Designing a minibinder against a DUF4276 family protein

How can a small helical protein cover a patch of leucine, isoleucine and phenylalanine while accommodating the charged residues around it? Burying nonpolar surface generally helps proteins associate, but taking water away from an unpaired charge is costly. This is the problem posed by a site on the DUF4276 family protein from Bacteroidetes/Chlorobi group bacterium ChocPot_Mid.

Target sequence: MINKLYIFVEGNDDELFFKTIVIPILREKYSDIEIIQYAQMKKEKVELFILSINTLRFDYILLADIDFFKSVKQKKKYLETRFNNLNPELIYIVIREIESWYFAGISDEQSREFGIKPMKNTNDLVKEEFNLLYHKKFKSRIDFMLELLKDYSIKSAMQKNDSFAFFARNFLFE

Starting 64-residue binder: MLSARSYDEERASILAEARKVLRILQAFSRDGDDDDDDEYDDPLFARFLRFFRQELRYLEEFLR

This is the structural model for those sequences.
């Protein structure tokens, strides 16, 4: 009997992060792991995936940015209302956006090597600010993101981003 | 009730439920024939449907 996990993410940047950083850790718990990008799907298709996964007794989690919501609770409530059969305990909220998780894995020393002022934490880092961090040394946004993942530190990310730390403690390592 | 009979009853319940869901998935797939711009969704959904059918087959084999 296979032990399968489905990971619902919003888009390509989330998928790249999960494939590179998260899935290798999760392979200790799951023999098969699949990512589903849900942002471009009709809600009915997402609901069908969730229904089908629950019916077969396989596991899933869903990741979402906090966006303009004031709290994790408010965002989770919105998602529960949007998607029938979504279990709110399986929702993990990224604060502020997935880019903050990318940069959180970089130590102060690595940040200086990149020519970027170290951040105490990335909890308030939004996409627009992230896009200003890379400069002419990096050919593109994707090249910068790949470089951040290259020597990514889980320990650093847990210290520098609270939503990542919550995800790590309550899912990755539990 | 952690007997072998209890496990077989649970699997039979899952199988019955899964057969109903398969009909819903197949109906949704037929309606998706009009969908010309969701190539990524269609290949993913087709792979998922194929996987779902395989799991049904495994459940059927365990109950024989």
């Amino acid at each position: 009997m296979i032990n399968k996990l489905y990971i619902f993410v919003e888009g390509n940047d989330d998928e790249l992060f999960f494939k590179t950083i998260v899935i290798p850790i999760l392979r200790e718990k799951y023999s098969d792991i699949e990512i589903i990008q849900y942002a471009q799907m009709k809600k009915e298709k997402v609901e069908l995936f969730i229904l089908s996964i629950n019916t077969l007794r396989f596991d899933y989690i869903l990741l979402a940015d906090i966006d303009f919501f004031k709290s994790v609770k408010q965002k989770k409530k919105y998602l529960e209302t949007r998607f029938n059969n979504l279990n709110p305990e399986l929702i993990y909220i990224v604060i502020r956006e997935i880019e903050s998780w990318y940069f959180a894995g970089i130590s102060d020393e690595q940040s200086r090597e990149f020519g970027i002022k170290p951040m105490k934490n990335t909890n308030d880092l939004v996409k627009e600010e992230f896009n200003l961090l890379y400069h002419k040394k990096f050919k593109s946004r994707i090249d910068f993101m790949l470089e951040l993942l290259k020597d990514y530190s889980i320990k650093s990310a847990m210290q520098k981003n609270d939503s990542f730390a919550f995800f790590a403690r309550n899912f990755l390592f539990e | 009730m952690l007997s072998a009979r209890s496990y077989d009853e649970e699997r039979a319940s899952i199988l019955a439920e899964a057969r109903k869901v398969l009909r819903i998935l197949q109906a949704f797939s037929r309606d998706g024939d009009d969908d010309d711009d969701d190539e990524y969704d269609d290949p993913l959904f087709a792979r998922f449907l194929r996987f779902f059918r395989q799991e049904l087959r495994y459940l059927e084999e365990f109950l024989r």

All structures and binding effects here are inferred by computation, and none is measured. The binder's first helix lies against a target helix, while its second also reaches neighboring strands. Every change is to the binder, and each mutant is made from and compared with the working design, the best so far.

What happens with isoleucine in place of Phe28?

Prediction: The change is predicted to be severely damaging and is dropped. Phe28, in the first helix, rests against target Lys45 and Leu48, and the mutant cannot be placed reliably. A shorter, branched side chain probably cannot cover their hydrocarbon portions as a ring does.

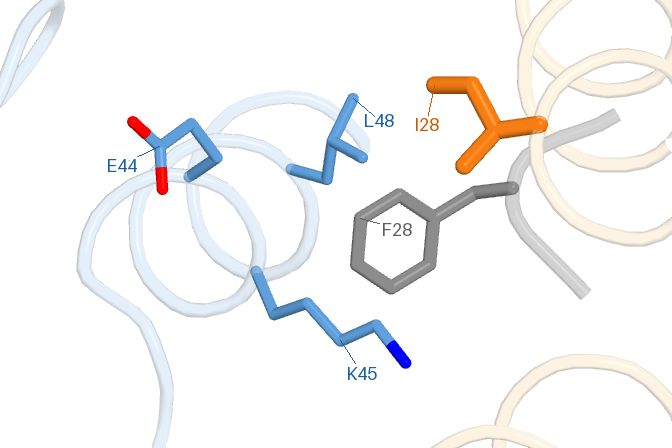
Isoleucine (orange) in place of Phe28 (gray), with target Glu44, Lys45 and Leu48 (blue). Throughout, dashed lines are the polar contacts of just the one model drawn; only those that persist from model to model count as bonds in the text.

What follows from leucine in place of Ile24, methionine in place of Leu44 and glutamine in place of Glu55?

Prediction: Predicted affinity increases, and all three changes enter the working design. Leu24 sits against target Leu48, which isoleucine only grazes. In the second helix, Met44 keeps target Ile36 but loses Phe49, while Gln55 retains target Leu56 and Phe58. Closer packing or less charge beside nonpolar residues may help, but the contributions cannot be separated.

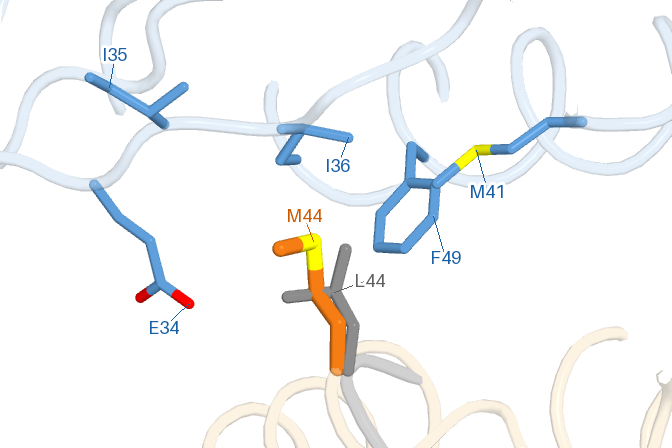
Methionine in place of Leu44, with target Ile36, Met41 and Phe49.

How does lysine in place of Phe52 fare?

Prediction: It is strongly disfavored by the calculation and is discarded. The second-helix ring meets target Ser52 and Leu56, whereas the mutant has no dependable bound arrangement. Losing the ring and introducing charge beside a leucine are both plausible costs.

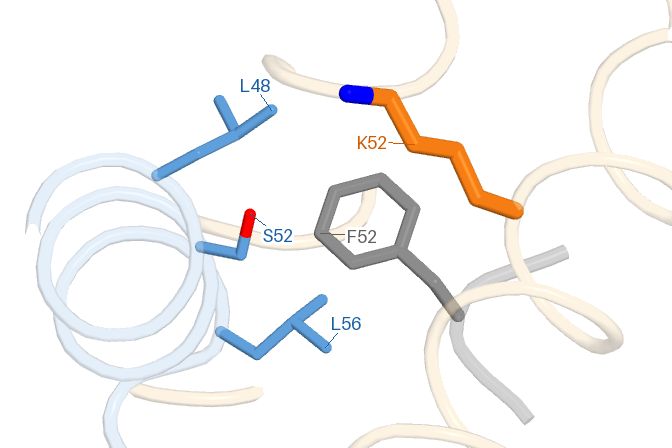
Lysine in place of Phe52, overlaid on the earlier pose, with target Leu48, Ser52 and Leu56.

What does serine in place of Asp37 do?

Prediction: It is predicted to be neutral, and Asp37 stays. Neither side chain at this second-helix position touches the target consistently, which may explain the indifference.

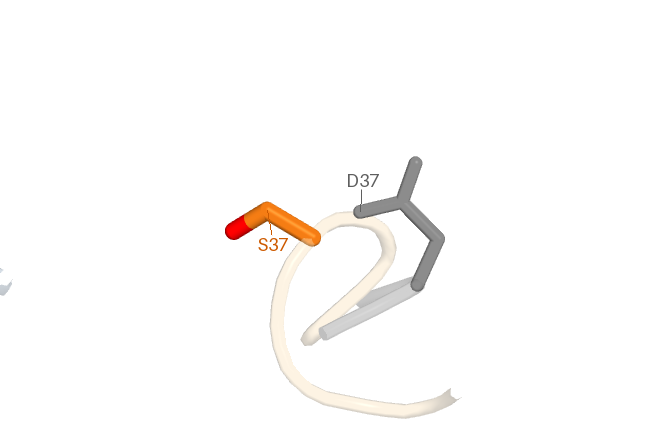
Serine in place of Asp37, with no target residue nearby.

What about arginine in place of Leu25, leucine in place of Met44 and glutamine in place of Phe51?

Prediction: Predicted affinity decreases sharply, so none is kept. In the working design, Leu25 meets target Leu48, Met44 meets target Ile36, and Phe51 covers target Ile2, Lys4 and Phe58. The mutant's placement is uncertain. Since the starting design accommodates Leu44, suspicion falls on the two polar replacements.

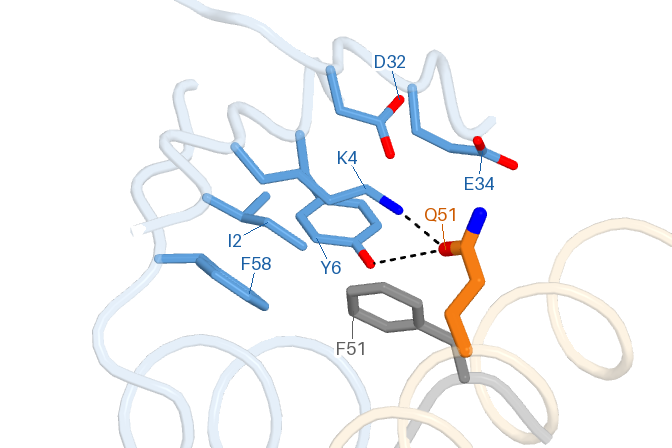
Glutamine in place of Phe51, with target Ile2, Lys4 and Phe58.

What comes of methionine in place of Leu25, alanine in place of Phe28 and methionine in place of Phe52?

Prediction: The combination is predicted to be highly deleterious and is set aside. Met25 still reaches target Leu48, but Ala28 loses target Glu44 and only brushes Lys45 and Leu48. Met52 keeps target Ser52 without Leu56, and binder Phe51 loses target Ile2. Nonpolar character alone seems insufficient without suitable size and shape.

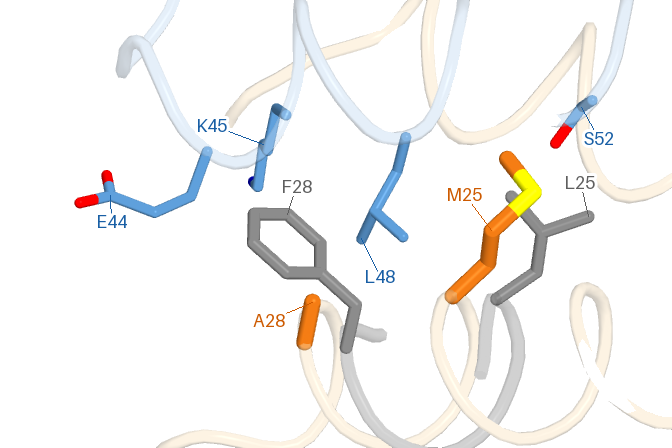
Alanine in place of Phe28 and methionine in place of Leu25, with target Lys45 and Leu48.

How does the binder respond to lysine in place of Arg11, lysine in place of Phe45 and tyrosine in place of Phe48?

Prediction: The calculation heavily disfavors this mutant, and the working design stands. Lys11 loses a faint contact with target Met1, and binder position 45 leaves target Lys45 and Phe49. Whereas Phe48 nestles among target Tyr6, Phe49, Ser52 and Ile53, Tyr48 touches target Met41 and hydrogen-bonds to the backbone of target Gln37. The binder sits differently, perhaps because the original patch suits polar groups poorly.

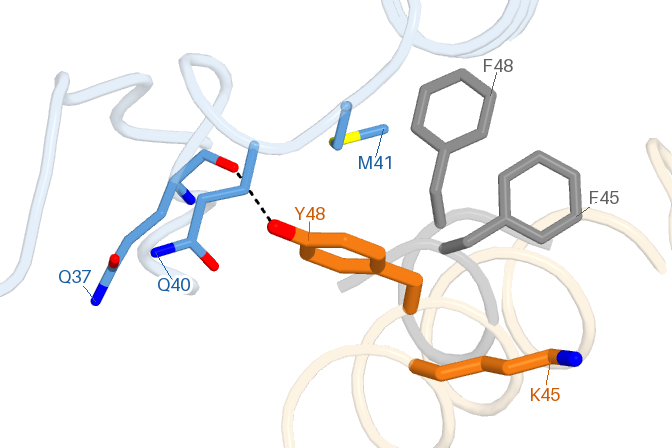
Tyrosine in place of Phe48 and lysine in place of Phe45, with the old binder overlaid on the new pose beside target Gln37, Gln40 and Met41.

What is the effect of isoleucine in place of Leu25?

Prediction: Predicted affinity decreases greatly, and leucine stays. Its packing against target Leu48 gives way to glancing contacts with target Leu48 and Ser52. The side chains are isomers, so branching nearer the backbone probably spoils the fit.

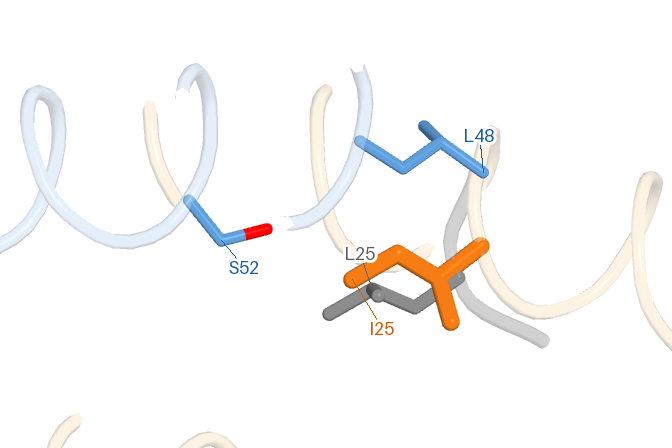
Isoleucine in place of Leu25, with target Leu48 and Ser52.

What results from arginine in place of Asp8, glutamine in place of Leu24 and valine in place of Phe48?

Prediction: The set is predicted to be very damaging and is not adopted. Asp8 has no lasting target contact, but Leu24 meets target Leu48 and Phe48 spans the target's helix and strand residue Tyr6. No convincing complex emerges, plausibly because nonpolar packing is lost.

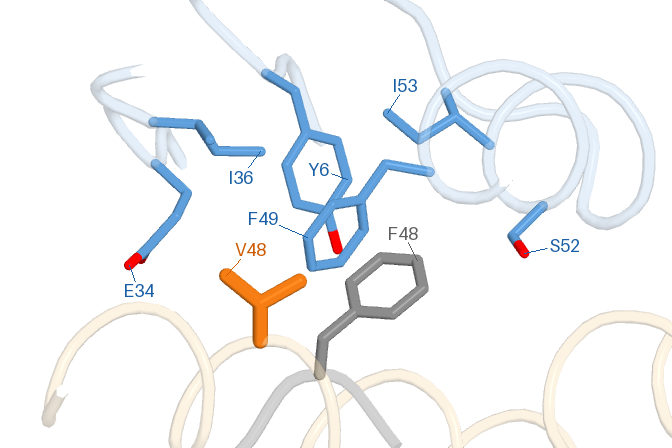
Valine in place of Phe48, with target Tyr6, Phe49, Ser52 and Ile53.

How does tyrosine in place of Phe28 compare?

Prediction: It is predicted to be tolerated, without clear gain, so phenylalanine remains. Tyrosine keeps target Lys45 and Leu48, though not Glu44. Set beside the isoleucine result, this suggests that the aromatic ring is what matters.

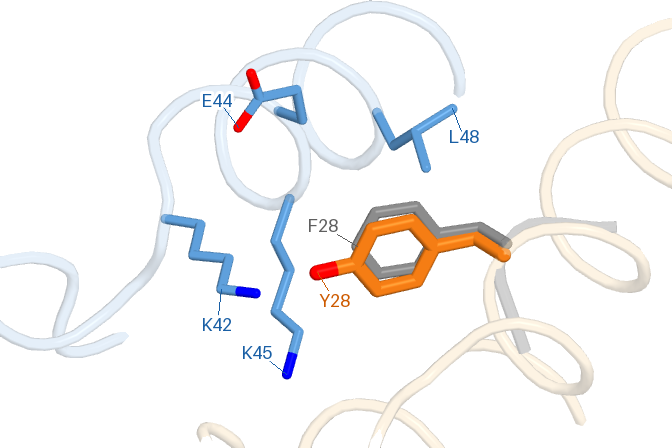
Tyrosine in place of Phe28, with target Glu44, Lys45 and Leu48.

What happens with glutamine in place of Ile14, leucine in place of Glu17 and isoleucine in place of Phe52?

Prediction: Predicted affinity decreases steeply, and all three are dropped. Ile14 and Glu17 rest on target Arg57 and Thr55 respectively, and Phe52 on target Ser52 and Leu56. The mutant has no trustworthy placement, possibly because both helices lose their fit around the end of the target helix.

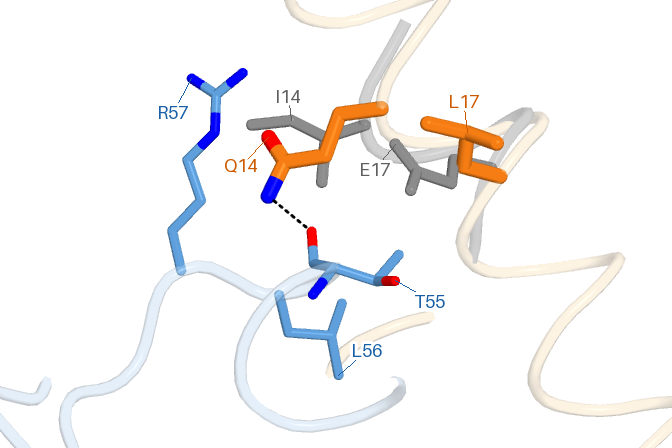
Glutamine in place of Ile14 and leucine in place of Glu17, with target Thr55, Leu56 and Arg57.

What about methionine in place of Leu25, with aspartate in place of both Arg47 and Gln55?

Prediction: The mutant is predicted to be strongly deleterious and is discarded. The original residues contact target Leu48, form a salt bridge with target Glu34, and touch target Leu56 and Phe58, respectively. The new arrangement is unresolved, but Asp47 could repel the glutamate, and Asp55 would bring charge beside nonpolar surface.

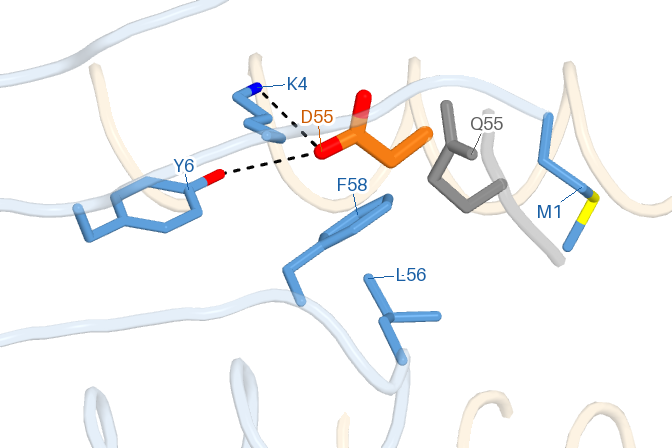
Aspartate in place of Gln55, with target Lys4, Leu56 and Phe58.

What follows from phenylalanine in place of Leu24, alanine in place of Phe48 and tyrosine in place of Phe51?

Prediction: These changes are strongly disfavored by the calculation and are left behind. They alter the residues facing target Leu48, Phe49 and Phe58, respectively, and no reliable complex is found. Alanine probably leaves a cavity, although either larger replacement could also crowd its neighbors.

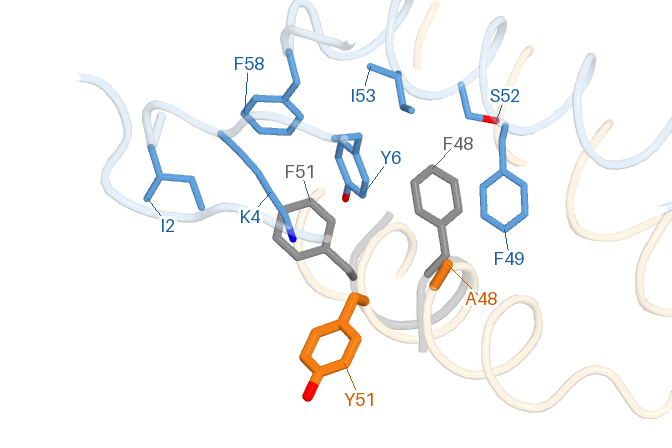
Tyrosine in place of Phe51 and alanine in place of Phe48, overlaid on the earlier pose, with target Tyr6, Phe49 and Phe58.

What comes of isoleucine in place of Phe28, valine in place of Phe45 and glutamate in place of Arg47?

Prediction: The combination is predicted to be severely damaging, and none is retained. It removes the rings flanking target Lys45 and the charge partner of target Glu34, leaving the binder's position in doubt. Ile28 alone is heavily disfavored earlier, so little can be concluded about the other two.

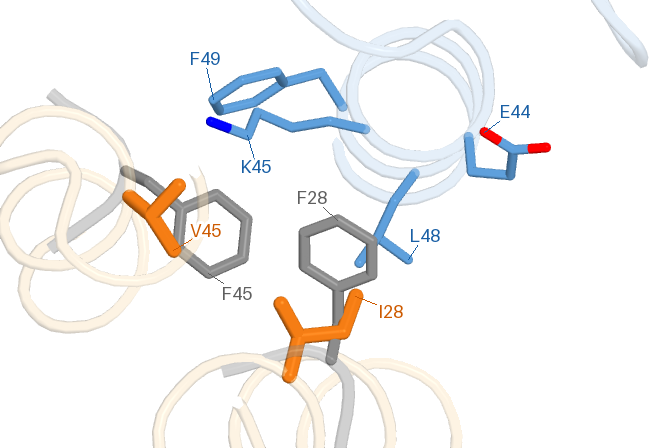
Isoleucine in place of Phe28 and valine in place of Phe45, with target Lys45, Leu48 and Phe49.

What does tyrosine in place of Leu25 do?

Prediction: Predicted affinity decreases sharply, and Leu25 remains. Tyrosine keeps target Leu48 and adds a hydrogen bond to target Ser52, but binder Phe28 loses target Leu48 and binder Gln55 loses target Phe58. The larger ring may wedge the surfaces apart.

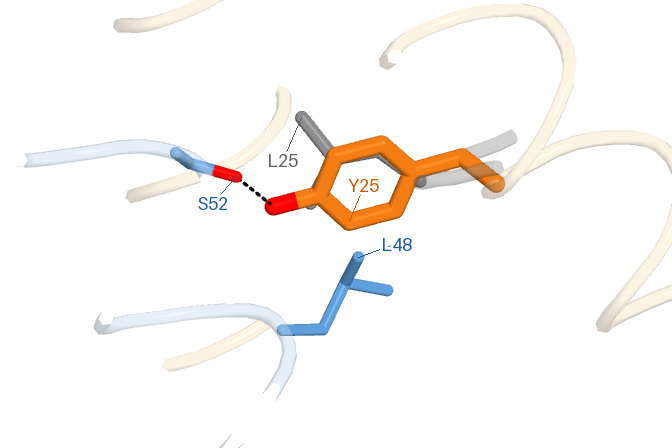
Tyrosine in place of Leu25, with target Leu48 and Ser52.

How does arginine in place of Asp8 fare alone?

Prediction: It is predicted to be beneficial and joins the working design. Neither residue at this first-helix position holds a target contact, so contacts do not explain the gain. The earlier loss involving Arg8 probably comes from its companion changes.

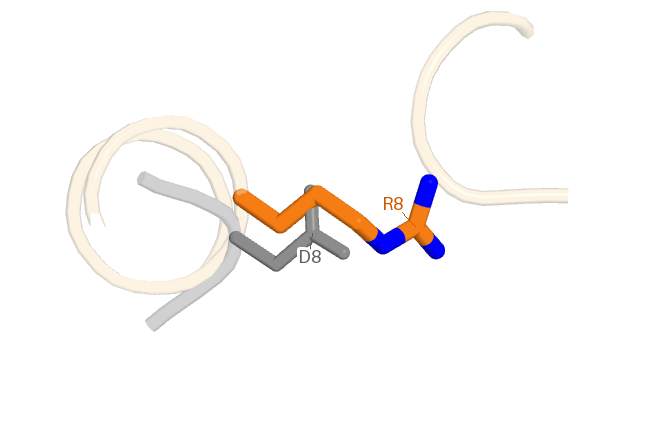
Arginine in place of Asp8, with no target residue nearby.

The best design carries Arg8, Leu24, Met44 and Gln55 and is strongly favored over the start by the calculation. Its interface is modelled with confidence and includes a salt bridge from binder Glu17 to target Arg57.

Final sequence: MLSARSYREERASILAEARKVLRLLQAFSRDGDDDDDDEYDDPMFARFLRFFRQQLRYLEEFLR

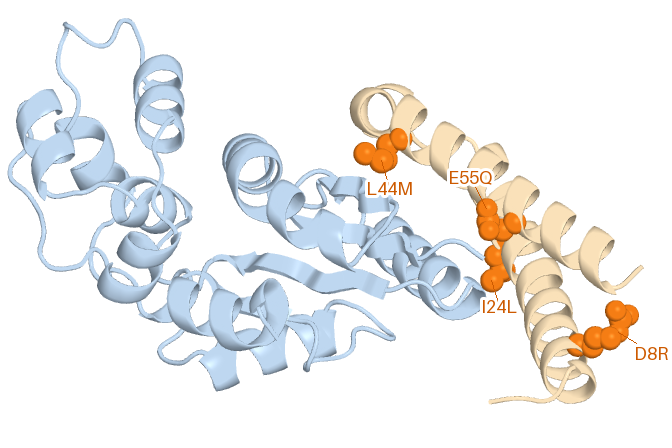
The final complex, with the target pale blue, the binder pale orange and side chains that differ from the start as orange spheres.

For this target, the predictions favor a closely fitted nonpolar face. On the binder's first helix, they prefer leucine at 25 and an aromatic ring at 28, both against target Leu48. On the second, they favor keeping phenylalanines at 45, 48, 51 and 52 and Arg47 opposite target Glu34, though only position 52 among these is tested alone. Leu24, Met44 and Gln55 are favored as a group, and Arg8 individually. The calculations argue against shrinking the interface rings, putting charge in their place, or gaining a hydrogen bond at the expense of surrounding packing.